# Nanobody variants against a clostridial protein-tyrosine phosphatase

The target is a protein-tyrosine phosphatase from Clostridia: MKTVLFVCTGNTCRSPMAEALFKDLAKKNGLDDIKVMSAGLAAIEGDSATPQAIEVMERRGVDLSDHRARNVDASLVEEADLILTMTDRHKSILSSMYPEAASKIHVLKEYVEGGSVKGELAQILDPFGQPVEVYESCARELEEALTKLIEKLKA

The starting nanobody, numbered sequentially along its chain, is: EVQLVESGGGLVQPGGSLTLSCAASGFISNIILMAWYRQAPGKKRELVAGILFNGRKVYMDSVKGRFTISRDNAKNSVYLQMNSLRAEDTAVYYCATLYEEAGETKQVWGQGTLVTVSS

Predicted starting complex, target first:
Amino acid sequence: MKTVLFVCTGNTCRSPMAEALFKDLAKKNGLDDIKVMSAGLAAIEGDSATPQAIEVMERRGVDLSDHRARNVDASLVEEADLILTMTDRHKSILSSMYPEAASKIHVLKEYVEGGSVKGELAQILDPFGQPVEVYESCARELEEALTKLIEKLKA
Amino acid sequence: EVQLVESGGGLVQPGGSLTLSCAASGFISNIILMAWYRQAPGKKRELVAGILFNGRKVYMDSVKGRFTISRDNAKNSVYLQMNSLRAEDTAVYYCATLYEEAGETKQVWGQGTLVTVSS
């Protein structure tokens, strides 16, 4: 079983959406041996996903209402085979916190594009505090990247 | 250009205490993580304790309850209070700061301070 961990700052917007979308995509693509999780670097433990994240996931038939935020810790990092961050900043923080795990920590969009997408273009920006339309754009960006991730994991 | 300077290391008996200090020689803005690492001879460098930008503190399991990390934002300084020291805490201790400058994430390391815990 391969374990994929998505990481953002608060675990209430980007990484819960990534987790939920990828679980759905993996199931639809017959990847039954993948465990999917998410966590935050600076989460308030137990927080729900933001209302906007829940709404945009509902539009896709995905129920995010039971999500509860958690912080990344050594146990999660050890369990994960692949750690996918939303930004370079997230990757730098995780790599500094867990130097032994640095080789399995990647920026999602860089990882799926084989490293040809870097810098500003590889960052999935924080929709927190923005209208639902920004969350919708974020969800589409995640879907595109996660579809490529499915292809990469099947090869 | 920015340098970190550690101090406070030395020889101490088991059960003793030390306070490590780390000061920046220059201004660092947008600090993301201030942390202490250690490296014993023949071992990999490992995180001992860190303070994230939001104030969240992290500790390696073996030092929880014995070590306390703290920060003085006005001085860009970080401290490690080490209590109930054990022989296995013997190592060179390094201060490091992860920060953002001009949209880039950067890291700076100190030169290290030796802590020896021995009778």

All structures and effects described here are predicted rather than measured, so real binding may differ.

## 1. V58I

The binder's Val58, in CDR2, only grazes target Met97. Is the target predicted to be bound less tightly after V58I? No, more tightly. Ile58 rests against Met97, and its extra carbon probably improves the hydrophobic fit. This variant becomes the parent sequence, on which further replacements are made.

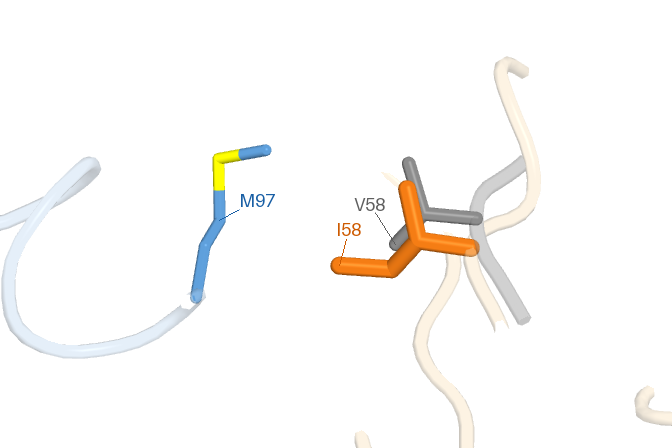
V58I beside target Met97, with the old side chain gray, the new one orange and the target blue. In every panel, a dashed line is a polar contact in that particular model; the text goes by what most predictions agree on, which may be fewer bonds.

## 2. L33S+T105K

Binder Leu33 (CDR1) touches target Ser96, and binder Thr105 (CDR3) touches target Ser92. How does L33S+T105K affect recognition? Predicted recognition suffers badly, so the parent sequence stays. No reliable binding pose emerges; either the lost leucine bulk or the added positive charge could be responsible.

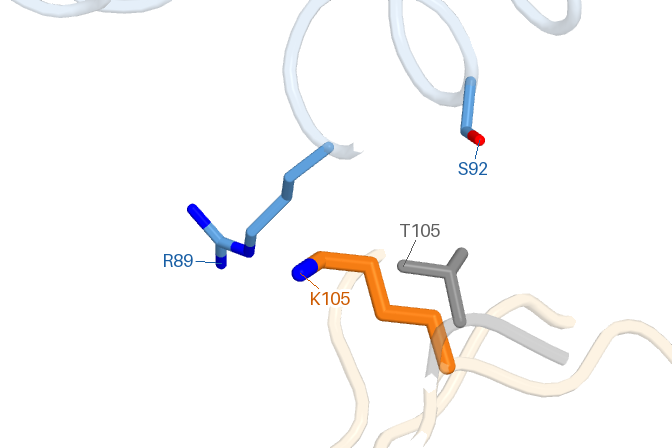
T105K near target Arg89 and Ser92, with the variant overlaid on the parent's pose.

## 3. L98I

In CDR3, Leu98 lies against target Ile93. Does L98I bring stronger predicted binding than the parent sequence? No, modelled binding weakens sharply, and the binder cannot be placed with confidence. Isoleucine is equally large but branches nearer the backbone, suggesting that shape matters here.

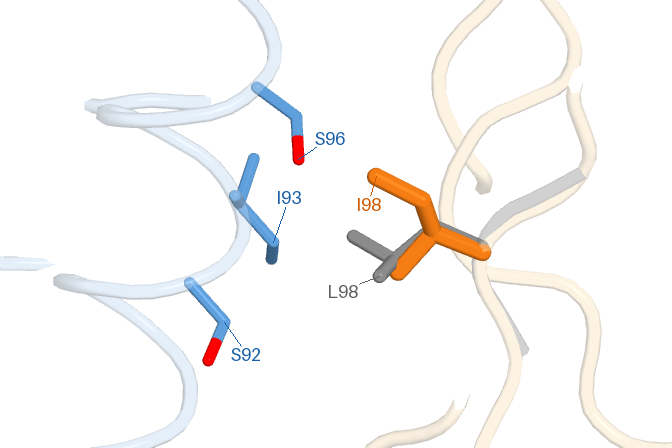
L98I with target Ser92, Ile93 and Ser96.

## 4. M34E+G103S

Neither Met34 in CDR1 nor Gly103 in CDR3 touches the target consistently. Is binding expected to loosen after M34E+G103S? No, it is predicted to tighten, and both replacements join the parent sequence. The new residues also lack lasting target contacts, so contacts do not explain the gain, and neither can be credited alone.

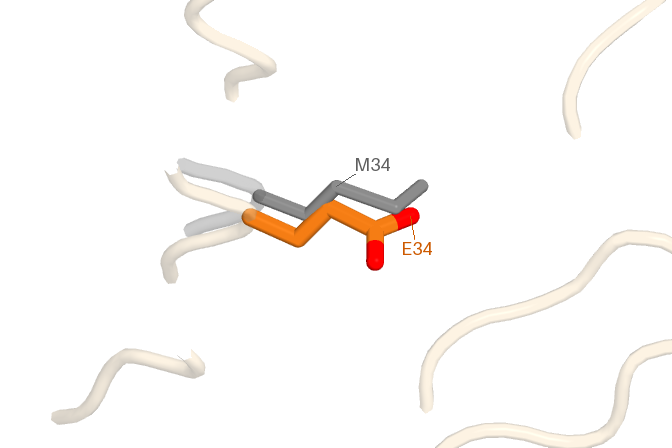
M34E, with no target residue near enough to draw.

## 5. K106Y

Lys106 in CDR3 has no stable partner on the target. What does K106Y do to recognition? Predicted recognition looks essentially the same, and the parent sequence is kept. Tyr106 also finds no partner, while neighbouring Thr105 gains a hydrogen bond to target Ser92 without evident benefit.

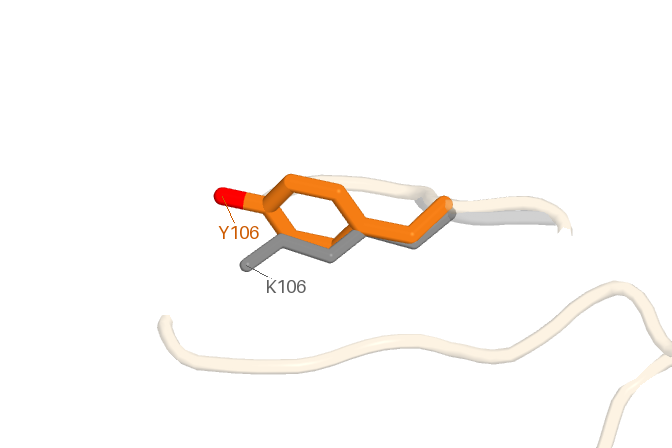
K106Y, with no target residue close enough to show.

## 6. L52G

Leu52 in CDR2 presses against target Met97. Does L52G strengthen computed binding? No, it weakens it greatly, leaving no dependable pose. Glycine has no side chain, so it probably leaves a gap beside the methionine and may also loosen the binder's backbone.

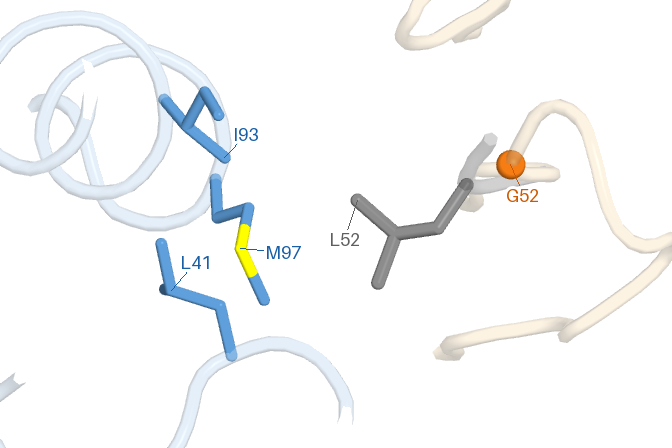
L52G overlaid on the parent's pose, with target Leu41, Ile93 and Met97.

## 7. T105Y

The binder's Thr105 sits against Ser92 on a target helix. Will the modelled grip be looser after T105Y? Yes, it is looser, so threonine stays. Tyr105 reaches target Asp88 and Arg89 as well as Ser92, but a bulky ring may suit this polar patch less well than a small hydroxyl-bearing side chain.

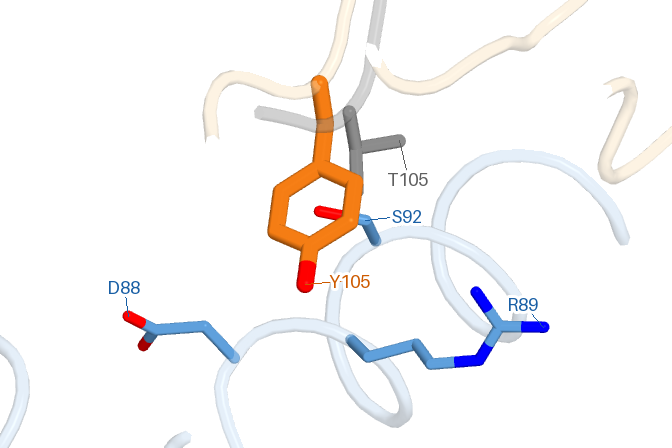
T105Y with target Asp88, Arg89 and Ser92.

## 8. N54S+R56K

In CDR2, Asn54 touches target Ala42, while Arg56 hydrogen-bonds to the backbone of target Leu41 and Val72 and leans on Asn71. How does recognition respond to N54S+R56K? It suffers severely in the prediction, and the pose is uncertain. Lysine may be unable to bridge these target loops as arginine's broad guanidinium group does, although N54S could contribute.

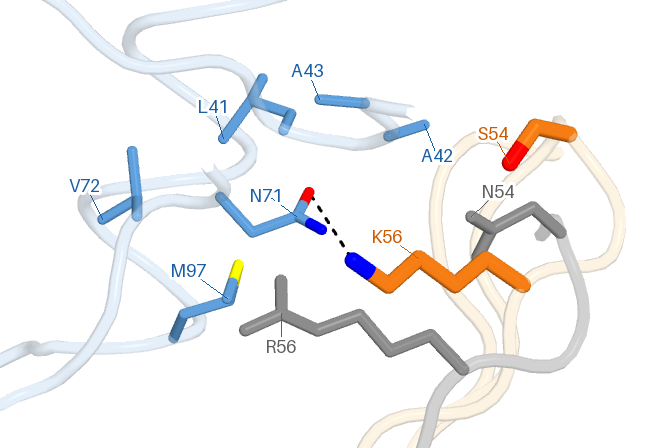
N54S+R56K with target Leu41, Ala42, Ala43, Asn71, Val72 and Met97.

## 9. L33N

Binder Leu33 rests on target Ser96. Does L33N give stronger predicted binding? No, much weaker. Asn33 hydrogen-bonds to that serine, and binder Phe53 gains contact with target Ile93. The new bond probably cannot repay the cost of stripping water from an amide and losing leucine's nonpolar surface.

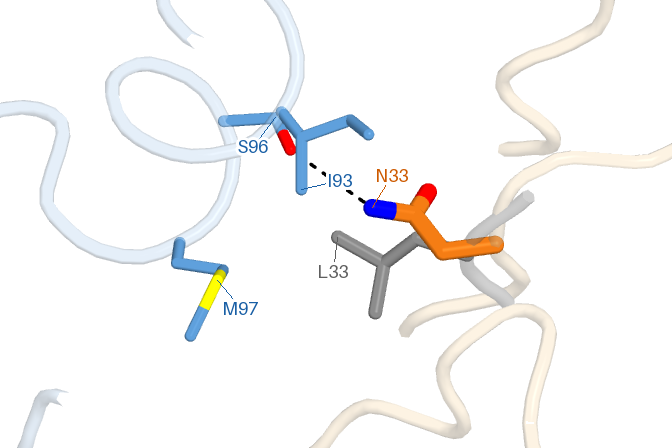
L33N with target Ile93, Ser96 and Met97.

## 10. L33H+F53Q

Binder Leu33 meets target Ser96, and Phe53 in CDR2 covers target Ala42. Is the target expected to be held less tightly after L33H+F53Q? Yes, far less tightly, with no convincing pose. Both replacements make hydrophobic positions more polar, a plausible cause, though their effects cannot be separated.

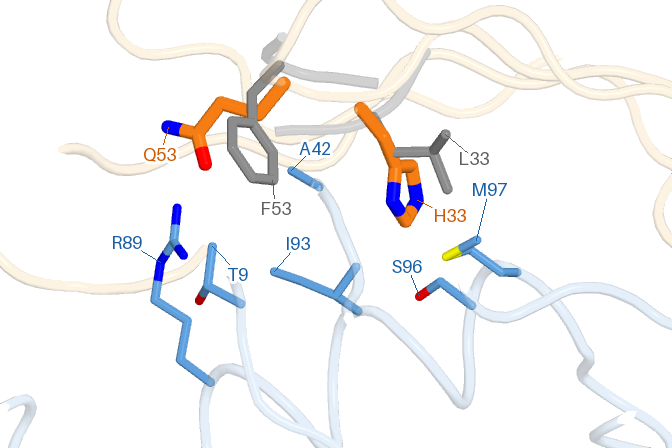
L33H+F53Q overlaid on the parent's pose, with target residues including Ala42, Ile93 and Ser96.

## 11. N54Y+R56K

Binder Asn54 lies against target Ala42, and binder Arg56 links the target backbone at Leu41 and Val72 while touching Asn71. What is the effect of N54Y+R56K on recognition? Modelled recognition falls steeply, and the binder finds no trustworthy placement. Suspicion falls on R56K, shared with variant 8, but neither variant isolates it.

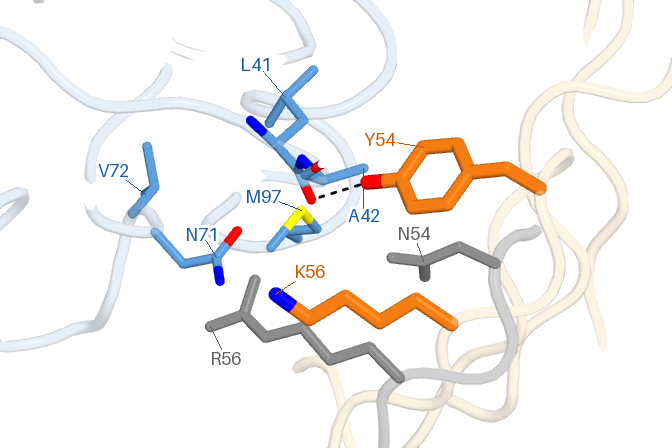
N54Y+R56K with target Leu41, Ala42, Asn71, Val72 and Met97.

## 12. F53E

The ring of binder Phe53 contacts target Ala42. Does F53E improve on the parent sequence's predicted binding? No, it falls far short. Glu53 forms a salt bridge with target Arg89, and the pose shifts. The binder's Leu33 leaves target Ser96, while its framework Tyr37 trades a hydrogen bond to that serine's backbone for one to its side chain and loses target Pro99. New contacts from binder Leu52 to target Ile93 and binder Arg56 to the target's Ala42 backbone apparently do not compensate.

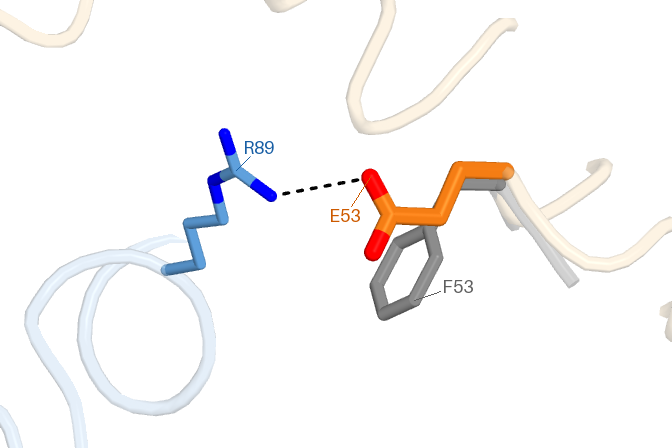
F53E with target Arg89, the parent binder overlaid on the new pose.

## 13. I32L

Ile32 in CDR1 touches target Ile93. Will I32L make computed binding less tight? No, tighter, and the replacement enters the parent sequence. Leu32 keeps the Ile93 contact and also reaches target Arg89. Binder Phe53 adds contacts with target Thr9 and Ile93, and binder Leu98 with target Ser92. Moving the branch point outward seems to let the surrounding residues settle closer.

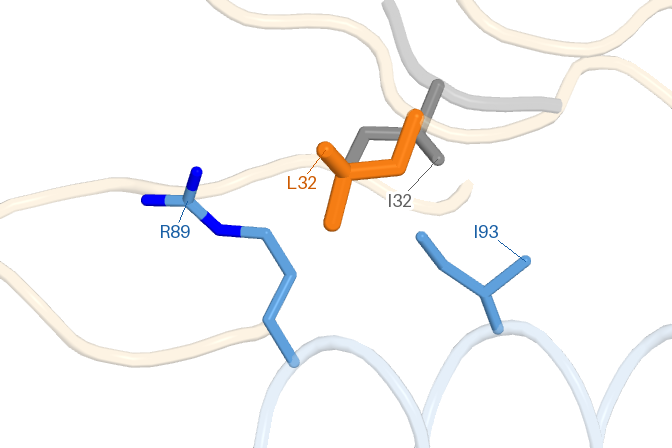
I32L with target Arg89 and Ile93.

## 14. R56D+I58V

Binder Arg56 holds the target backbone at Leu41 and Val72, alongside Asn71, and binder Ile58 meets target Met97. How does R56D+I58V change recognition? Predicted recognition deteriorates greatly. The pose moves, and both new residues lie against target Ala42. Binder Leu52 swaps target Met97 for Leu41 and Ile93, and binder Leu33 loses target Ser96. Aspartate cannot donate arginine's hydrogen bonds, which probably matters, but the variant also undoes the helpful V58I.

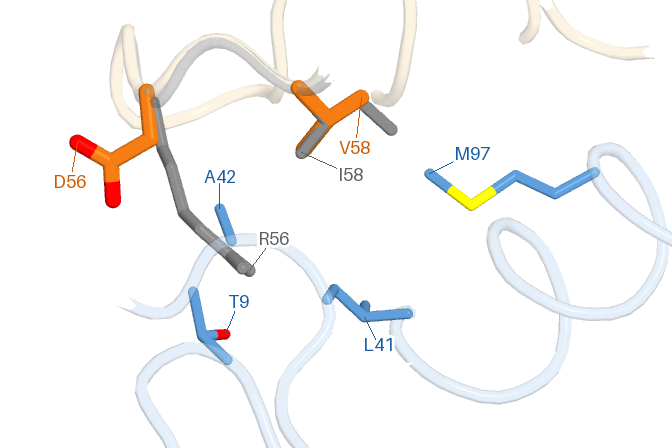
R56D+I58V with target Thr9, Leu41, Ala42 and Met97, the parent binder overlaid on the new pose.

## 15. L33I+F53W

Binder Leu33 touches target Ser96, while binder Phe53 now spans target Thr9, Ala42 and Ile93. Is stronger binding expected from L33I+F53W? No, predicted binding weakens. Ile33 contacts target Ile93 instead of Ser96, and Trp53 keeps target Ala42 and Ile93 but loses Thr9. Both remain hydrophobic, so altered shape at either position is the likelier problem.

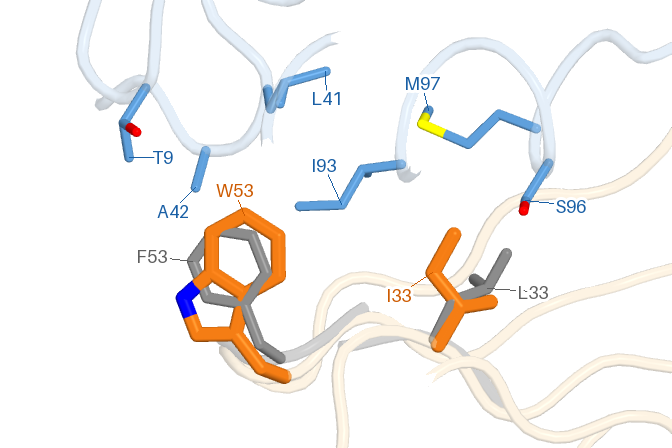
L33I+F53W with target residues including Thr9, Ala42, Ile93 and Ser96.

## 16. N54G

Binder Asn54 rests against target Ala42. Is the target predicted to be bound less tightly after N54G? No, about equally tightly, and the parent sequence stands. Gly54 makes no lasting contact, while binder Phe53 picks up target Leu41. The asparagine side chain looks dispensable, although glycine may allow a loop shape that serine and tyrosine do not.

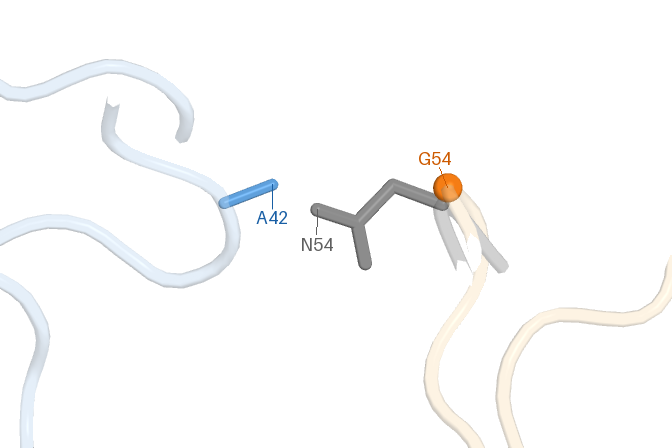
N54G beside target Ala42.

## 17. L52W

Binder Leu52 nestles against target Met97. Does L52W lead to stronger modelled binding? No, it is far weaker, and no clear pose results. Tryptophan is probably too large here; together with L52G, this suggests a space suited to a medium-sized side chain.

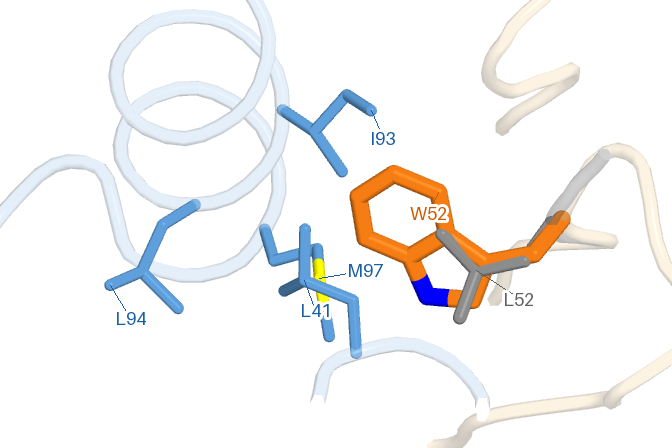
L52W overlaid on the parent's pose, with target Leu41, Ile93, Leu94 and Met97.

## What this target wants from a binder

The best design carries I32L+M34E+V58I+G103S. It is predicted to bind far better than the start, with a confidently modelled interface.

Its sequence is: EVQLVESGGGLVQPGGSLTLSCAASGFISNILLEAWYRQAPGKKRELVAGILFNGRKIYMDSVKGRFTISRDNAKNSVYLQMNSLRAEDTAVYYCATLYEEASETKQVWGQGTLVTVSS

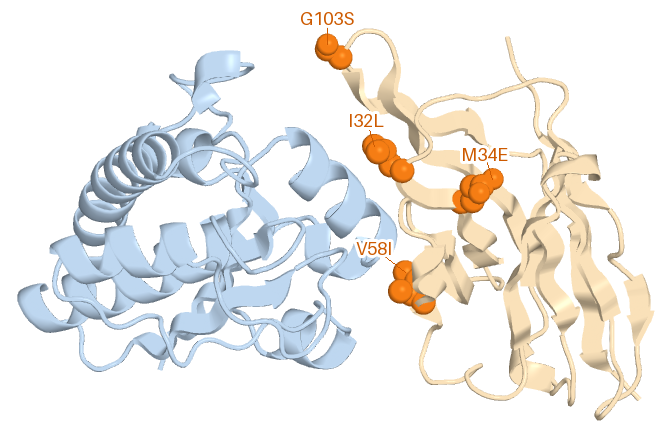
The final complex, with the target pale blue, the binder pale orange and side chains that differ from the start as orange spheres.

The predictions favor medium-sized aliphatic side chains along the target's helical stretch from Arg89 to Met97. The binder's Leu32 and Leu98 share target Ile93, its Leu33 covers target Ser96, and its Leu52, Ile58 and framework Leu47 gather around target Met97. Branching matters: leucine is preferred to isoleucine at binder positions 32 and 98.

Polar contacts complete this face. Binder Tyr37 hydrogen-bonds to the backbone of target Ser96, binder Thr105 hydrogen-bonds to target Ser92, and binder Glu100 forms a salt bridge with target Arg89, though Tyr37 and Glu100 are never varied. At the target's loops, the predictions favor keeping the binder's aromatic Phe53 over target Thr9 and Ala42, and its Arg56 as a donor to the target backbone at Leu41 and Val72. Binder Glu34 and Ser103 are favored as a pair, for reasons the contacts leave open.

In the binder, glycine at 54 and tyrosine at 106 appear tolerated. The predictions argue against polar residues at 33 or 53, very small or very large ones at 52, a bulky ring at 105, and combinations that remove Arg56. A new hydrogen bond or salt bridge is not expected to help if it costs a well-fitted hydrophobic contact.